# Substitutions in a minibinder against an octopus SCP domain-containing protein

Target, an SCP domain-containing protein from Octopus: MIETSSLNLKHQSPKIFQSVAQTLAMFSKDCLETHNKYRHQHNSPPLHLSEQLSKMAQKWAESVAKESYISYSSQLYRGQQIGQNIVFRWTKQGAAFSGSEVADLWYSQVKNFDFSHYKHRMDTGHFTQLVWKNSQYIGIGKAGNSVGAVAVVVFYFPAGNIQEELQDNVFKTF

Starting minibinder, 66 residues: MKTKLELIKDFREMLVNPEESKIKEIISSLSKEEREKIRKILKGIQPQFPEDKEAYKKIIKELNSQ

In silico complex, binder last:
């Protein structure tokens, strides 16, 4: 028989649940739009939000927030690797950061990228995944914990950051 | 002895309110075992936002001075 609880055993009020869903929707919209702004500047098609990837990203964000430790998922999607950008930040209560701020943070690695010598590097990987031409779908998850930290997980499909494909997927701005 | 949750709260306080006197006060109140747990938290979380990096440096400096 179907499990009827959609929340933990302690039950949260409907108002709290609805507020969290509204906050995540606004965050996801900002994050997606900012991704697509940068992608446009780099001649990459827009990403499209995937409900399925977002459910996966949300579960992973909850795990990162719970553990207070960044680890990358080993999950496969349709038998293939997924691309991932992850951020974790301690914030004061009420001092939220936006989906655009997260995308800006990841994009800022463009300053380290050498467009005359394409090479995958740890300090450019957030940027290269963000603008990766062949990535079509994005999933966005965000979770807080009881001590004021927030994890954001973004999954991309198909995955980017394949060394031999960098030149075909990461372009200069116009 | 502080729980994992209480140690995480101490770490958060040092990160978001990074006055050297406050960081010193908090770290001095921890046992050697509790400080090692804080080190594990720091090892797993590198500050990614520029404004957080200064606080991280202060916390590491104080941990290393103990």
């Amino acid at each position: 028989m179907i499990e009827t609880s959609s929340l933990n055993l302690k039950h949260q009020s409907p108002k709290i649940f609805q507020s969290v869903a509204q906050t995540l929707a606004m965050f996801s919209k900002d994050c997606l739009e900012t991704h697509n702004k940068y992608r446009h500047q780099h001649n990459s098609p827009p990403l499209h939000l995937s409900e399925q990837l977002s459910k996966m990203a949300q579960k992973w964000a909850e795990s990162v927030a719970k553990e207070s430790y960044i680890s990358y998922s080993s999950q496969l999607y349709r038998g293939q690797q997924i691309g991932q950008n992850i951020v974790f930040r301690w914030t004061k209560q009420g001092a939220a950061f936006s989906g655009s701020e997260v995308a800006d943070l990841w994009y800022s690695q463009v300053k380290n990228f050498d467009f005359s010598h394409y090479k995958h590097r740890m300090d450019t990987g957030h940027f290269t995944q963000l603008v990766w031409k062949n990535s079509q779908y994005i999933g966005i998850g965000k979770a807080g914990n009881s001590v004021g930290a927030v994890a954001v997980v973004v999954f991309y499909f198909p995955a980017g950051n394949i060394q031999e494909e960098l030149q075909d997927n990461v372009f200069k701005t116009f | 002895m502080k729980t994992k949750l209480e140690l995480i709260k101490d770490f958060r306080e040092m990160l978001v309110n990074p006055e050297e006197s406050k960081i010193k006060e908090i770290i001095s109140s921890l046992s050697k075992e509790e400080r090692e747990k804080i080190r594990k938290i720091l090892k797993g979380i590198q500050p990614q936002f520029p404004e957080d990096k200064e606080a991280y440096k202060k916390i590491i400096k104080e941990l290393n001075s103990q």

The site centred on the target strand from I86 to W90 and the loops around it. In the starting model, the binder's first helix lay against target W90 and V147. A binder loop carrying I45, Q48 and F49 ran along the strand, and E51 and D52 in the binder's fourth helix paired with target R89.

All structures and statements about binding here came from computation, not measurement. Each mutant was compared with the parent sequence, meaning the best design at that point.

## G44Y/E51D

G44Y/E51D was predicted to bind more weakly than the parent sequence. Binder G44, in the third helix, had only grazed target Y69 and I70, while E51 had formed a salt bridge with target R89. The mutant could not be placed reliably on the target. A tyrosine may have been too bulky for the glycine's place, but the pair did not isolate its effect.

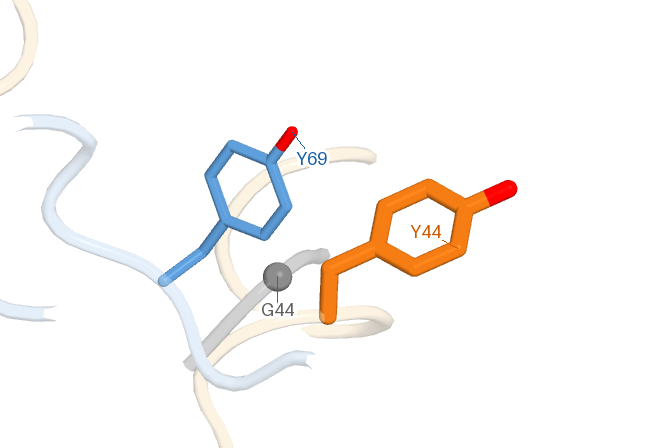
G44Y beside target Y69, with the old side chain in gray, the new one in orange and the target's residues in blue. Only one of the repeated predictions is pictured each time, with dashes for its possible hydrogen bonds; a bond that most other predictions lack is treated as absent in the text.

## E51D

With E51D alone, computed binding also went down, and the model gave no dependable binding mode. Aspartate keeps the negative charge but is one methylene shorter, so the salt bridge to target R89 probably depended on reach as well as charge.

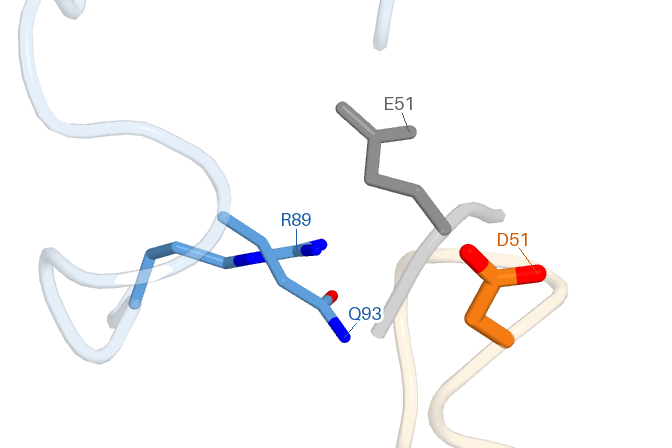
E51D with target R89 and Q93.

## R12D

R12D was computed to be unfavorable. From the binder's first helix, R12 had rested against target W90 and hydrogen-bonded to the backbone of target T91 and V147. The mutant's placement was uncertain, but a short, acidic side chain would be unlikely to reach those backbone groups or donate hydrogen bonds to them.

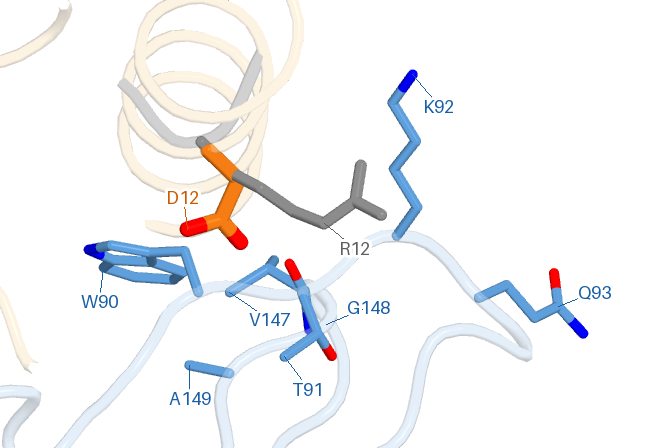
R12D, laid onto the parent's pose, near target W90, T91 and V147.

## R12K

The modelled interaction got weaker with R12K, and no reliable complex emerged. Lysine preserved the positive charge, which suggested that arginine's flat guanidinium group mattered: it can lie against a ring such as target W90 while donating hydrogen bonds in several directions.

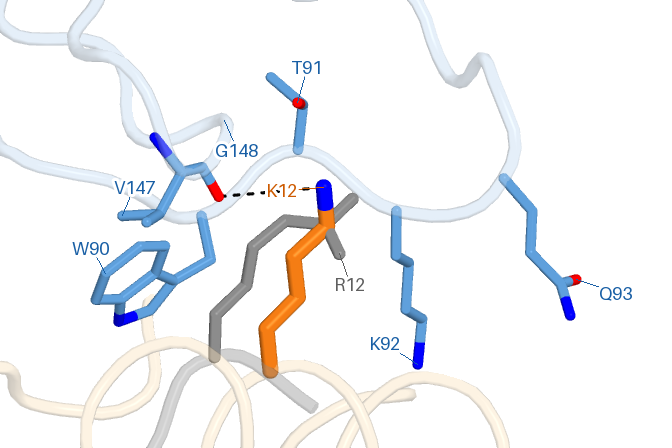
R12K among target W90, T91, K92 and V147.

## D52Q

D52Q lowered computed binding. Binder D52 had shared target R89 with E51 as a salt-bridge partner, and glutamine offers hydrogen bonding without the charge. Lost electrostatic attraction was a likely cause, although the mutant's contacts could not be established.

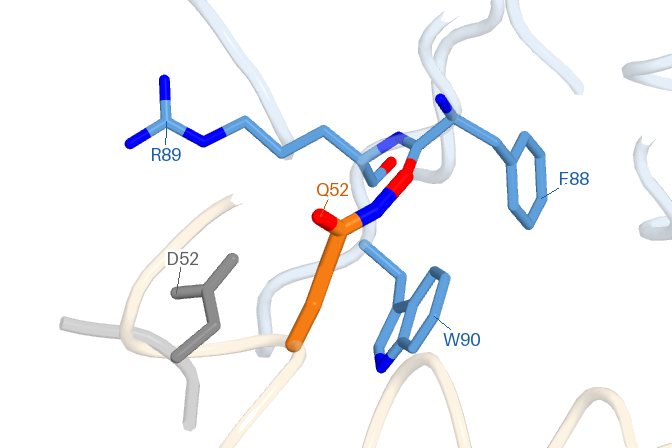
D52Q beside target F88, R89 and W90.

## F11D/L15M

The F11D/L15M mutant was predicted to bind more weakly. Both original residues, a turn apart on the binder's first helix, had touched target W90, and the mutant had no well-defined position on the target. A carboxylate beside the indole ring would plausibly be costly, but its effect could not be separated from the methionine's.

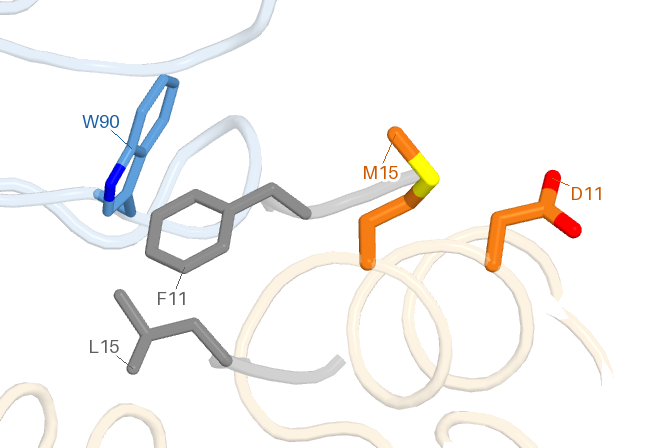
F11D/L15M, laid onto the parent's pose, around target W90.

## I8L/I45T

I8L/I45T was predicted to bind more tightly and became the parent sequence. In the first helix, L8 kept the isoleucine's contacts with target W90 and V147 and also reached target S68. In the binder loop, T45 stayed against target F88, left S68, and replaced a nonpolar contact with W90 by a hydrogen bond. Binder R12 also gained a hydrogen bond to the backbone of target K92. Threonine is branched like isoleucine but carries a hydroxyl, which may have suited the indole's polar edge. Neither substitution could be credited alone.

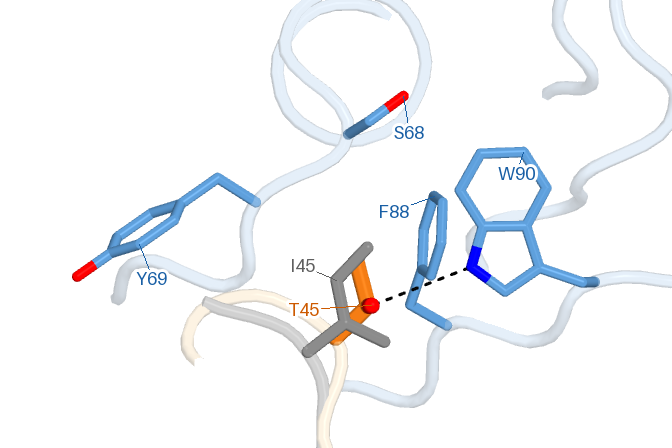
I45T with target S68, Y69, F88 and W90.

## K9F

Computed binding went down with K9F. Both the lysine and the phenylalanine touched target V147 from the first helix, so the ring found no new partner, and the hydrogen bond from binder T45 to target W90 disappeared. The local contacts did not explain the decline.

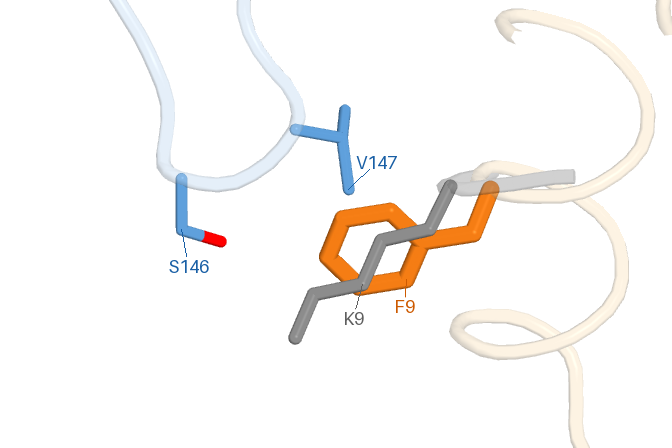
K9F next to target S146 and V147.

## R12S/Q48T

R12S/Q48T made the modelled interaction much weaker. Both original residues had hydrogen-bonded to the target backbone, R12 at T91, K92 and V147, and Q48 at I86 and F88. The mutant could not be positioned with confidence. Serine and threonine were probably too short to span the same gaps, though the share of each in the loss was unknown.

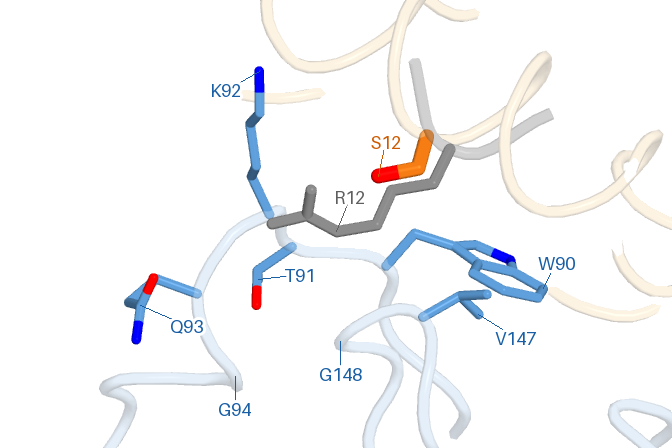
R12S near target W90, T91, K92 and V147.

## K4R

K4R left predicted binding about the same, and the parent sequence was kept. Near the start of the first helix, arginine retained the lysine's hydrogen bond to the backbone of target E67 but not its salt bridge. The hydrogen bonds from binder R12 to target K92 and from binder T45 to target W90 were also lost, suggesting that none of these lost contacts was decisive.

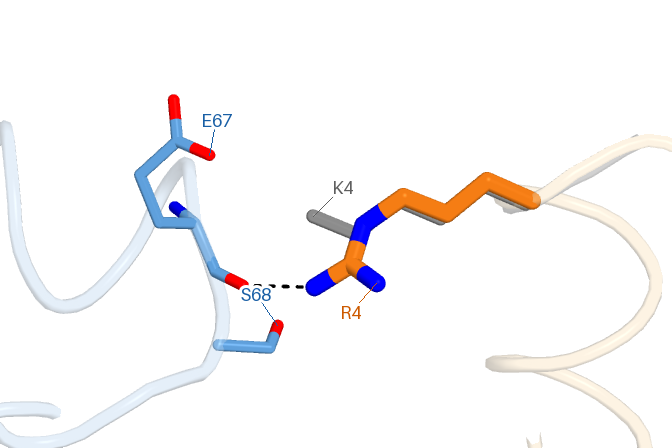
K4R with target E67 and S68.

## Q48Y

Q48Y was computed to be strongly unfavorable. The loop glutamine had sat against target V87 while hydrogen-bonding to the backbone on either side of it. No trustworthy arrangement was found for the mutant. A rigid phenol ring presumably could not reproduce the amide's fit along the strand.

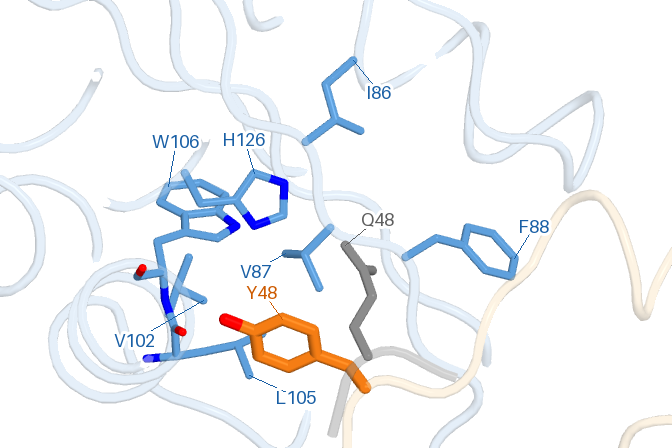
Q48Y, laid onto the parent's pose, among target I86, V87, F88, L105, W106 and H126.

## F49Y

With F49Y, the design was predicted to bind more weakly. The loop phenylalanine had nestled among target V87, R89, F97 and L105. Tyrosine kept all but V87, and binder T45 lost its hydrogen bond to target W90. The added hydroxyl may have been poorly accommodated in this largely nonpolar patch.

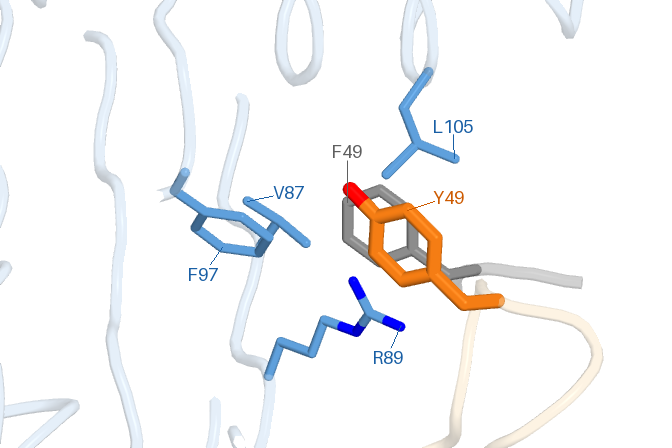
F49Y with target V87, R89, F97 and L105.

## L15F

The modelled interaction got stronger with L15F, which was carried forward. Leucine had touched target W90 from the first helix, and phenylalanine reached both W90 and K92, although binder R12 lost its hydrogen bond to the K92 backbone. The broader aromatic side chain probably covered this surface better.

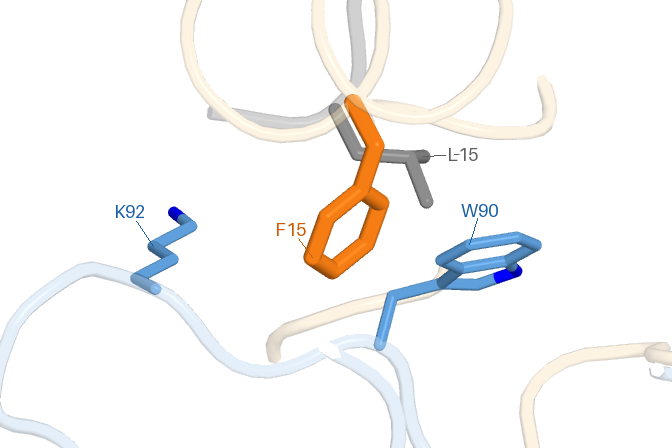
L15F beside target W90 and K92.

## L8I/R12D

Computed binding fell sharply with L8I/R12D. Binder L8 had contacted target S68, W90 and V147, and R12 had linked W90 with the neighboring target loops. The mutant's binding mode was unresolved. R12D had already been unfavorable in the starting model and likely contributed here, but the return to isoleucine was not tested alone.

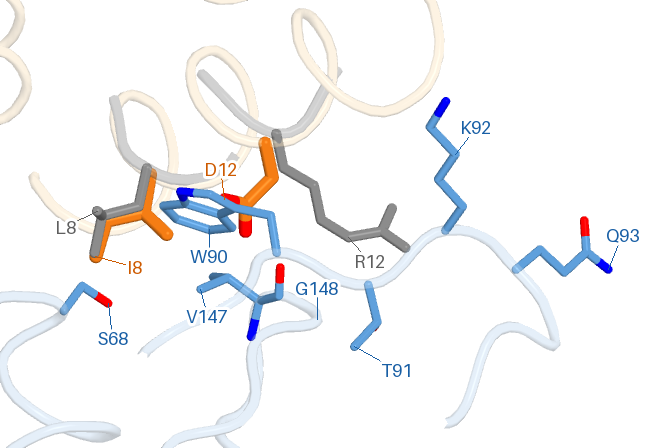
L8I/R12D, laid onto the parent's pose, near target S68, W90, T91 and V147.

## F11V

F11V was predicted to bind much more tightly and joined the parent sequence. Valine still touched target W90, and the differences appeared elsewhere. Binder I41 and T45 came to rest against W90, and binder Q48 gained a hydrogen bond to target W106. Meanwhile, binder L8 lost contact with target S68 and W90, and binder K4 lost its salt bridge to target E67. A smaller side chain that remained nonpolar may have let the binder settle more closely around the tryptophan.

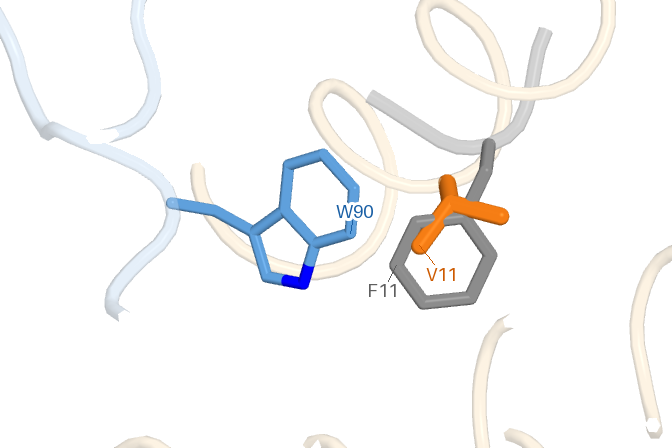
F11V against target W90.

## V16W/Q48F

V16W/Q48F weakened the modelled interaction. At the end of the first helix, W16 kept the valine's contact with target T91, lost K92 and hydrogen-bonded to the backbone of W90. F48 lay among target V87, L105, W106 and H126 but lacked the glutamine's hydrogen bonds to I86 and W106. Binder D52 also lost its salt bridge to target R89. These polar losses may have outweighed gains such as binder Q46 meeting target I70, though the two substitutions were not separated.

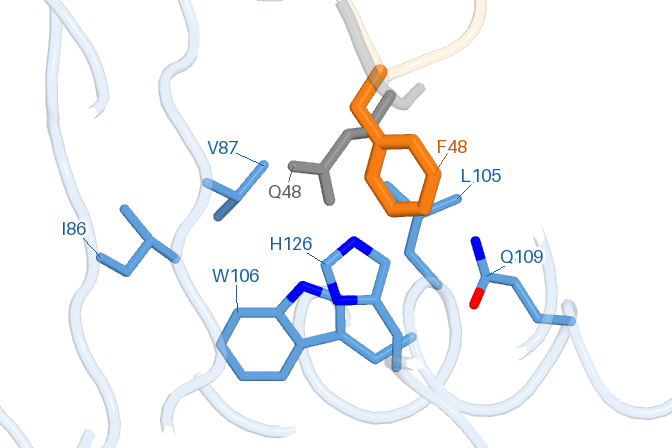
Q48F among target I86, V87, L105, W106 and H126.

## F49W

Predicted binding was essentially unchanged by F49W, which was not carried forward. Tryptophan met the same target residues as phenylalanine: V87, R89, F97 and L105. Nearby, binder T45 exchanged its contacts with target S68 and F88 for a hydrogen bond to W90, and binder Q46 engaged target I70. The patch appeared to accept a larger ring without net benefit.

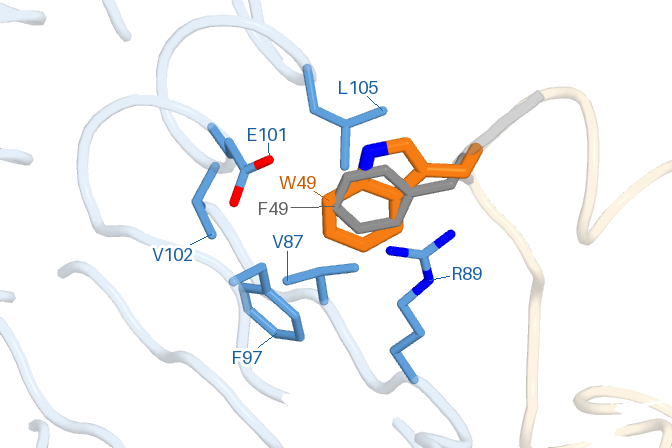
F49W with target V87, R89, F97 and L105.

## F15L

The reversion F15L was computed to be highly unfavorable. Leucine still touched target W90, and binder L8 and V16 gained contact with it, but binder I41 lost W90 and binder Q48 lost target H126. Together with L15F, this suggested that the phenylalanine helped seat the whole interface, perhaps more so once position 11 was small.

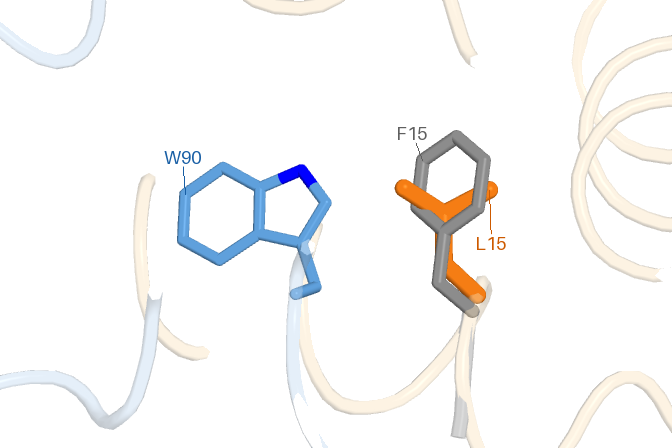
F15L beside target W90.

## The best design and what the predictions favored

The best design was I8L/F11V/L15F/I45T, predicted to bind much more tightly than the start and with a confidently modelled interface.

Its sequence: MKTKLELLKDVREMFVNPEESKIKEIISSLSKEEREKIRKILKGTQPQFPEDKEAYKKIIKELNSQ

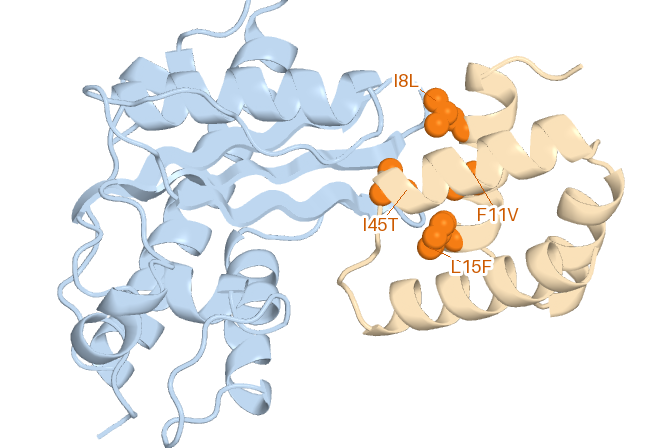
The whole final complex, with the target in pale blue, the binder in pale orange and the I8L/F11V/L15F/I45T side chains as orange spheres.

The predictions favored a binder that surrounded target W90 with well-matched side chains: a small nonpolar valine at position 11, an aromatic phenylalanine at 15, and an arginine at 12 that also reached the target backbone. Leucine at 8 and threonine at 45 were favored as a pair. Along the target strand, the models preferred glutamine at binder position 48 for hydrogen bonding and phenylalanine or tryptophan at 49 for the nonpolar patch, with glutamate at 51 and aspartate at 52 facing target R89.

The predictions argued against replacing binder R12, even with lysine, and against shortening E51 or neutralizing D52. They also disfavored leucine at 15, phenylalanine at 9 and tyrosine at 48 or 49. Aspartate at 11, tryptophan at 16, tyrosine at 44 and threonine or phenylalanine at 48 appeared only in double mutants with weaker computed binding, so the case against each was less certain.